# Reading a nanobody interface, mutation by mutation

The target was the bacterial UPF0367 protein DO97_17020, and the binder was a 116-residue nanobody. Every structure and binding effect described here was computed, and none was measured.

Target sequence: MFIIDLTLKNNPLALSVQRKTAEDAETIYQEILTAMESGTPTLLALTCEFQTGKRLSVRSSEIAAVQVSEKSSTAAASGRPPGFFAIAQ

Starting nanobody: EVQLVESGGGLVQAGGSLGLSCSASGLTIRGKLIGWYRQAPGKQREFVARILASGKIKYADTVKGRFTISRDNAKNTVYLQMNSLKPEDTAVYYCSSKGINLEKYWGQGTLVTVSS

Folding the sequences together gives this model.
């Protein structure tokens, strides 16, 4: 499972969508990069393969960063991915 | 409206060569997965070749070494150069693109007939 995370320039809201394959994750990652590099802002409407009905829309000019990462489709018994989502306990 | 239009199909003798093109409109091919598929009469549509945004290329084993896929982002066009054609390459060839939300677009196809 691949997670595409978006952060916004002036909004702490974290946005994400998921893709099943590396190829599909690379496609959405590159499309977002192209939109961020464009001199003409566009509205990106994104869906998620693992949350049917999830929809998010974001202006390309408001994206500060995009990240793709691989994650197990089922969490280990501990239930937490290391590092990226680690919290102080 | 998104349109993919294939061209370059025709009749060619075995051992010959043919170049196909796929022109896109309403869709920018940069950053997209673009592929060629084919369907012979009475058979299921099968994968031929695809190119990723990164430039990574994949071919079906049956065409590897004979076919070359390429992309020209400035012309918004994808090409399939077919060499050493065989009668079993006879099919309708389709261009396909997959969008950011996995929407799949198909062209109407171009017929390639390879005679012995």

Residues are numbered sequentially along each chain, without an antibody numbering scheme.

The starting design lay against an acidic target helix. Binder K32 (CDR1), R50 (CDR2) and K98 (CDR3) formed salt bridges with target E31, E23 and D24, respectively. In CDR3, I100 and L102 supplied packing, while N101 hydrogen-bonded to target R19, A45 and T47. Each step mutated the current lead, initially this design, and was compared with it.

## Step 1: S54R and N101H

S54 in CDR2 grazed target E26, while N101 bonded to R19, T47 and the backbone of A45 and T47. The modelled interface deteriorated sharply, and no reliable pose emerged. Histidine may have been unable to reproduce the amide's hydrogen bonds, though the arginine could also have contributed.

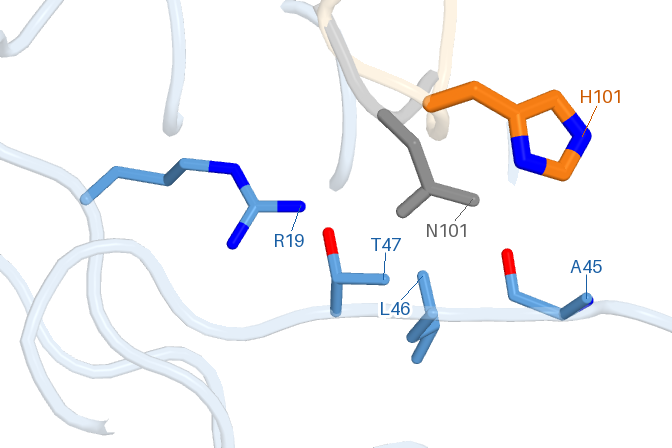
N101H near target R19, A45, L46 and T47, with the old side chain gray, the new one orange and target residues blue. In every panel, a dashed line is a polar contact in that particular model; the description keeps to bonds found in a majority of the models.

## Step 2: A53G and S54N

In CDR2, A53 rested on target Q30, and S54 only brushed E26. The modelled interface improved greatly, making this the current lead. N54 hydrogen-bonded to target E26 and packed against E26 and Q30, while binder R30 gained contact with target T34. The longer amide probably reached the helix better, perhaps helped by room from glycine.

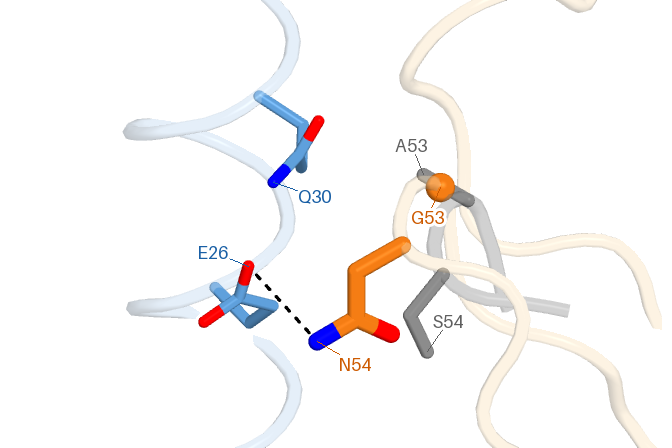
S54N and A53G beside target E26 and Q30.

## Step 3: L33I and R50L

L33 in CDR1 lightly touched target E23 and T27, and R50 paired with E23. A large deterioration of the modelled interface followed, leaving no dependable pose. Leucine cannot form a salt bridge, which is a plausible cause, although L33I was not tested alone.

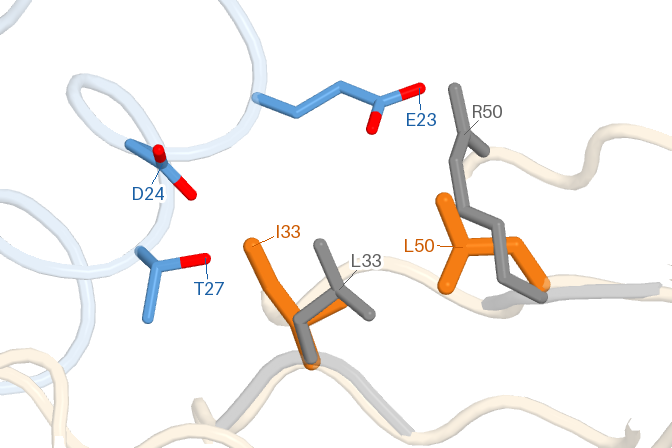
L33I and R50L laid onto the earlier pose, near target E23, D24 and T27.

## Step 4: I100Y, N101G and L102R

These CDR3 positions had packed on target I28, E31 and L46 (I100), bonded to R19, A45 and T47 (N101), and covered D24 and E49 (L102). The modelled interface deteriorated severely, with no credible placement. Adding a ring, deleting an amide and introducing a charge probably spoiled the loop's fit.

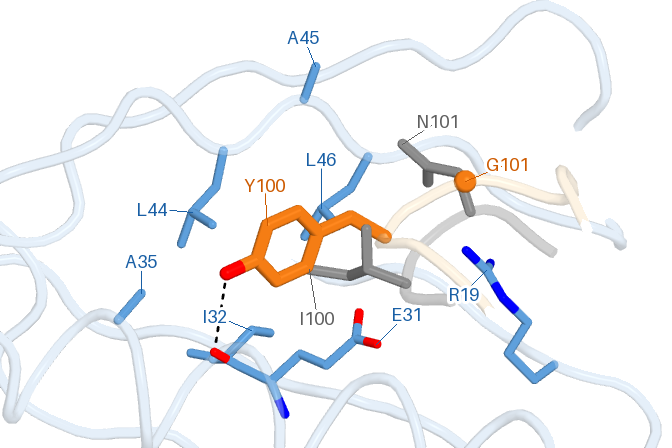
I100Y and N101G with target R19, E31, L44, A45 and L46.

## Step 5: L33R, R50H and G99T

L33 skimmed target E23 and T27, R50 bridged to E23, and G99 in CDR3 skimmed T27 and E31. Here the modelled interface deteriorated badly and the pose became uncertain. Histidine, shorter than arginine and mostly neutral, would be a poor partner for E23, but the mutations' effects were inseparable.

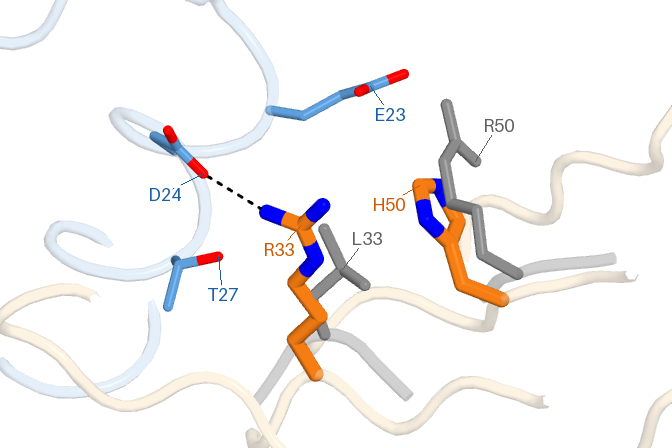
L33R and R50H near target E23, D24 and T27.

## Step 6: I100M and K104E

I100 packed against target I28, E31 and L46, whereas K104 had no stable contact. The modelled interface improved, and both mutations entered the current lead. M100 kept the existing contacts, including backbone hydrogen bonds to R19 and E31, and also reached L44. Its flexible chain may have filled this hydrophobic patch better. E104 made no stable contact, though its charge could have mattered.

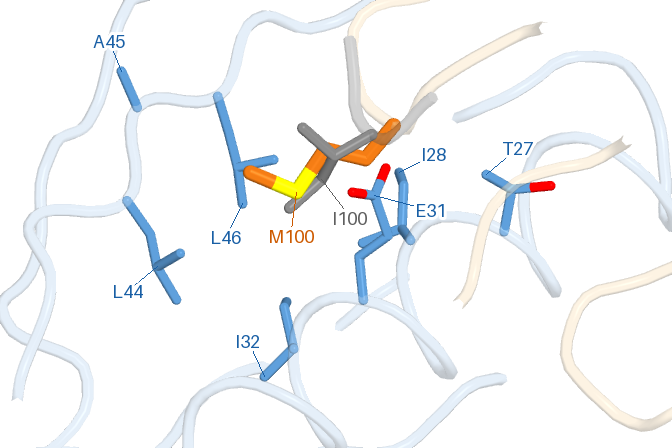
I100M among target I28, E31, L44 and L46.

## Step 7: R30L, N54R and K56W

R30 lay on target T34, N54 engaged E26 and Q30, and K56 in CDR2 contacted I87 and Q89 near the C-terminus. The modelled interface deteriorated markedly. L30 still touched T34 and W56 packed on E23, but R54 found no lasting partner. Losing the asparagine's close fit probably hurt, even though arginine's charge might seem to suit E26.

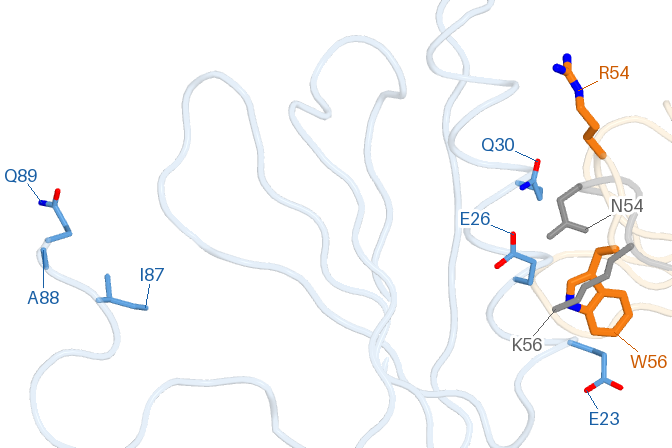
K56W and N54R with target E23, E26, Q30, I87 and Q89.

## Step 8: G31S and K32R

In CDR1, G31 grazed target T27, Q30 and E31, while K32 both packed and paired with E31. The result was a deterioration of the modelled interface. S31 gained packing and a hydrogen bond to E31. R32 kept the salt bridge without the packing, and binder R30 left T34. The new bond apparently did not offset these losses.

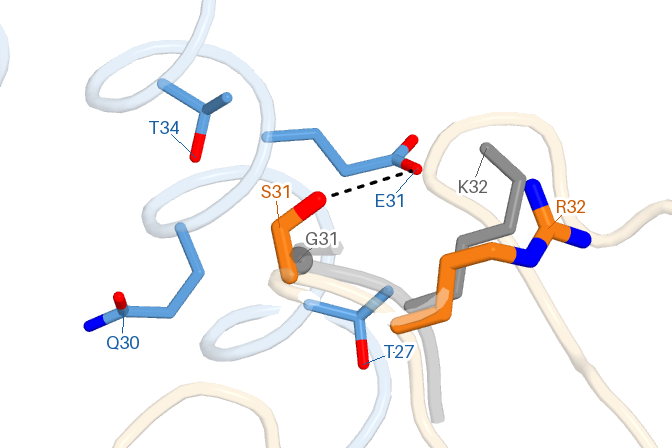
G31S and K32R beside target T27, Q30, E31 and T34.

## Step 9: R30A and K56S

R30 contacted target T34, and K56 bonded to the backbone of I87 and packed on Q89. The modelled interface was essentially unchanged, so the current lead stayed. A30 scarcely reached the helix and S56 made no stable contact, suggesting that both long side chains were dispensable.

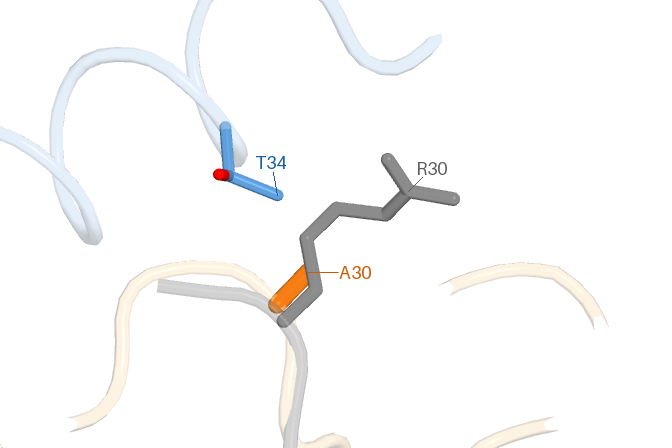
R30A beside target T34.

## Step 10: I34L, N54S and M100I

I34 in CDR1 had no steady partner, N54 engaged target E26 and Q30, and M100 reached I28, L44 and L46. With these mutations the modelled interface deteriorated. L34 remained out of contact, S54 kept the hydrogen bond to E26 but lost packing there, and I100 lost L44. Reduced packing was the likely cost.

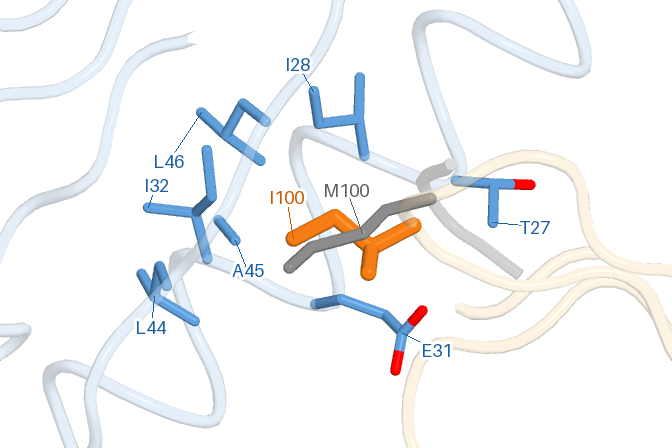
M100I among target I28, E31, L44 and L46.

## Step 11: I57T and G99T

I57 in CDR2 made no steady contact, and G99 brushed target T27 and E31. The modelled interface held about level, and neither mutation was kept. T99 still touched only lightly, but M100 gained target T27, and binder E103 no longer lay close to the like-charged E31. Threonine thus appeared tolerated at 99.

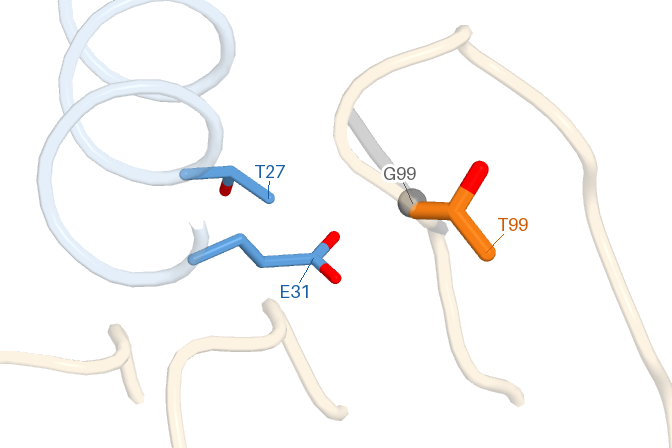
G99T near target T27 and E31.

## Step 12: R50Y and K98Y

R50 and K98 formed salt bridges with target E23 and D24. The modelled interface deteriorated drastically, and no trustworthy pose remained. Two neutral rings probably left this acidic end of the helix without charge partners.

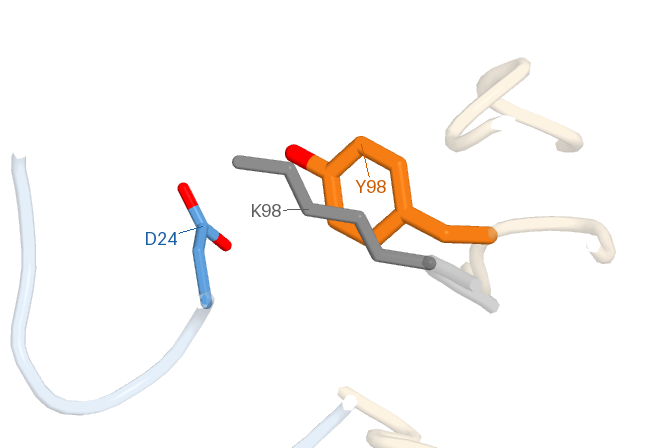
K98Y laid onto the earlier pose, beside target D24.

## Step 13: N54P and G99Y

N54 hydrogen-bonded to target E26, and G99 sat lightly against T27 and E31. Deterioration of the modelled interface was steep, with no convincing pose. Proline cannot donate that bond, and tyrosine may have been too bulky so near the helix.

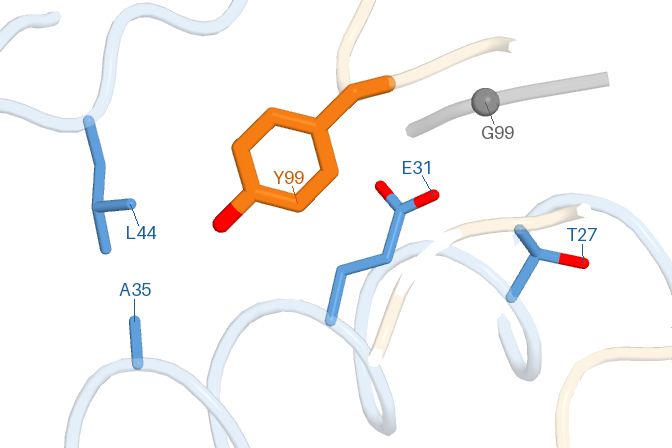
G99Y with target T27, E31, A35 and L44.

## Step 14: L33N, G53Q and M100H

L33 packed on target E23, G53 grazed Q30, and M100 covered I28, L44 and L46. The modelled interface deteriorated greatly, and the binder could not be placed reliably. Polar replacements may have weakened the packing, or glutamine may have crowded Q30.

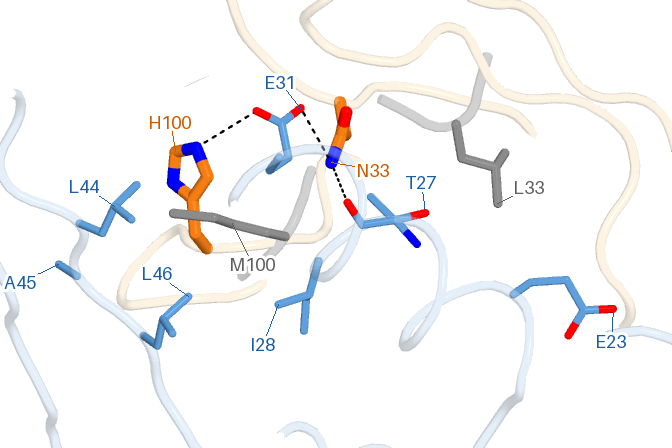
M100H and L33N with target E23, I28, L44 and L46.

## Step 15: K32H, K56H and M100K

K32 paired with target E31, K56 contacted I87 and Q89, and M100 occupied the hydrophobic patch. A pronounced deterioration of the modelled interface resulted. H32 hydrogen-bonded to E31 without a salt bridge, H56 lost contact, and K100 missed L44. Since step 9 tolerated losing K56, the likelier causes were the missing ion pair and the charge among nonpolar residues.

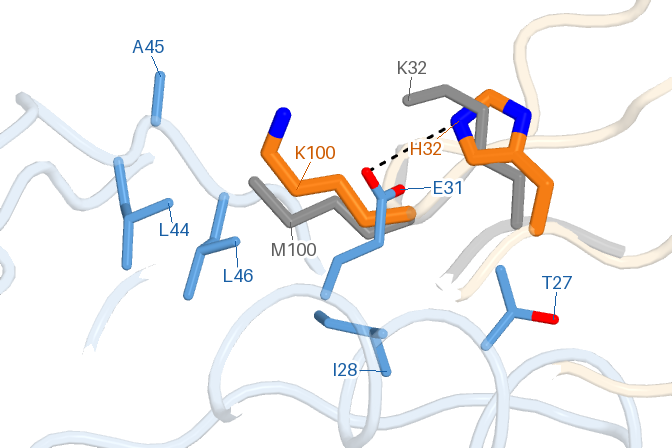
M100K and K32H with target I28, E31, L44 and L46.

## Step 16: L33Y, G99K and N101L

L33 rested on target E23, G99 skimmed T27 and E31, and N101 bonded to R19, A45 and T47. The modelled interface deteriorated heavily, leaving the pose unresolved. Leucine has no polar group to replace the amide, and the larger residues at 33 and 99 may not have fitted.

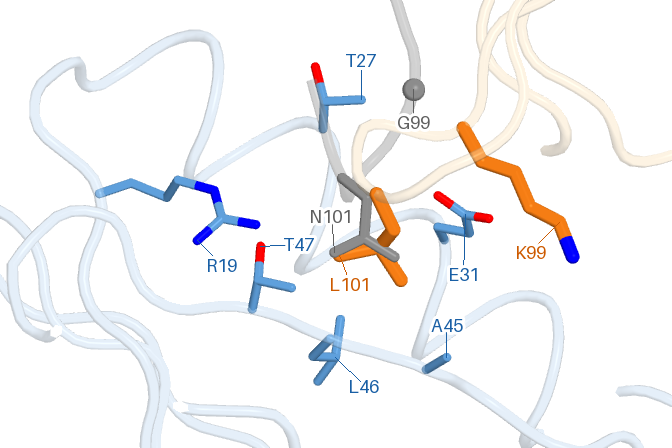
N101L and G99K with target R19, T27, E31, A45 and T47.

## Step 17: G53R, G99S and L102N

The glycines lightly touched the target helix, while L102 packed on R19, D24 and E49. For this variant the modelled interface deteriorated sharply, without a reliable pose. Crowding at 53 or lost nonpolar packing at 102 seemed likelier causes than serine, since position 99 had accepted the larger threonine.

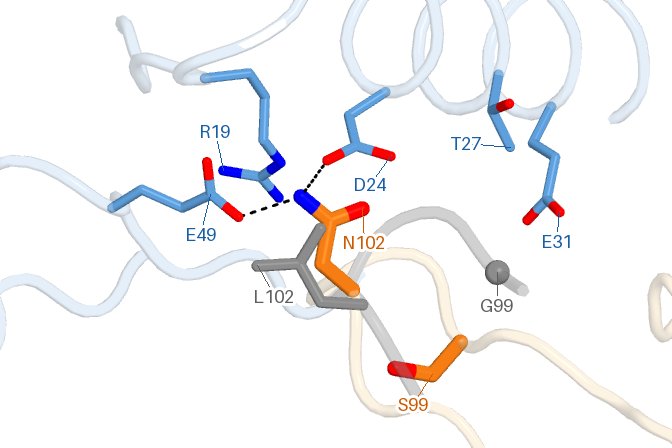
L102N and G99S with target R19, D24, T27, E31 and E49.

## Step 18: N54S and N101F

N54 bonded to target E26, and N101 to R19, A45 and T47. The modelled interface deteriorated severely, and no dependable placement was found. S54 had allowed a pose in step 10, so suspicion fell mainly on phenylalanine, a bulky ring unable to make the amide's bonds.

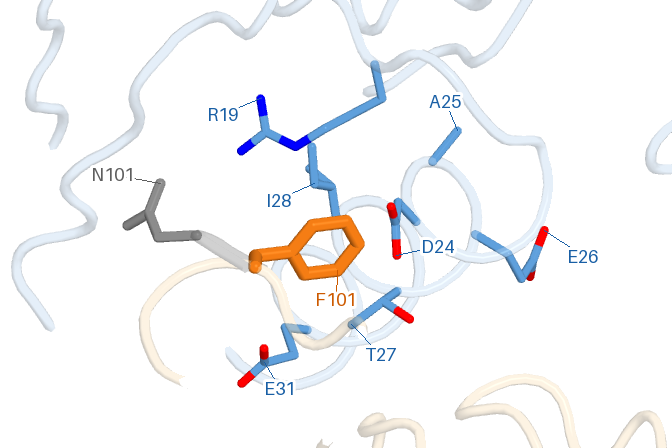
N101F laid onto the earlier pose, with target R19, D24, T27, I28 and E31.

## Step 19: R30A, I34L and G99T

R30 packed on target T34, I34 lacked a steady partner, and G99 grazed T27 and E31. The modelled interface improved, and this became the current lead. A30 and T99 touched only lightly, and L34 made no stable contact. As in step 11, M100 gained T27 and binder E103 was no longer near E31. Each mutation had appeared before without an overall gain, so the contacts did not fully explain this result.

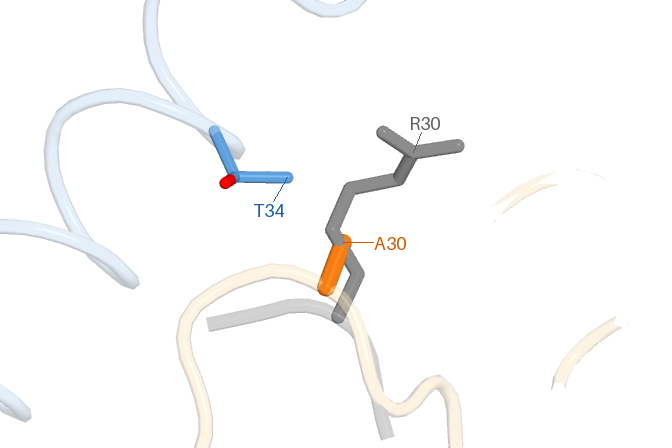
R30A next to target T34.

## The resulting design

The best design overall came from step 19 and carried R30A, I34L, A53G, S54N, G99T, I100M and K104E. Its modelled interface was confidently predicted and greatly improved over the start.

Final nanobody: EVQLVESGGGLVQAGGSLGLSCSASGLTIAGKLLGWYRQAPGKQREFVARILGNGKIKYADTVKGRFTISRDNAKNTVYLQMNSLKPEDTAVYYCSSKTMNLEEYWGQGTLVTVSS

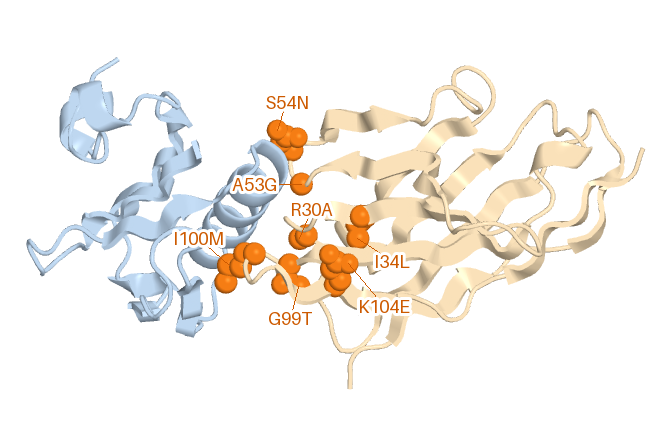
The final complex, with the target pale blue, the binder pale orange and side chains that differ from the start as orange spheres.

## What this target wants

Because mutations came in groups, preferences at single positions remain inferences. The predictions favored positive binder side chains facing the acidic helix: K32 for target E31, R50 for E23 and K98 for D24. They also favored asparagine at 54, beside glycine at 53, to meet target E26 and Q30. In CDR3, they favored flexible, nonpolar methionine at 100 against target I28, L44 and L46, the amide of N101 for hydrogen bonds, and leucine at 102 for packing. Binder positions 30 and 56 tolerated small side chains.

The predictions argued against neutralizing the salt bridges, putting polar or charged residues at 100 or 102, and adding large side chains at 53 or 99. Every variant that replaced L33 or N101 lost its reliable pose, so the predictions favored keeping both.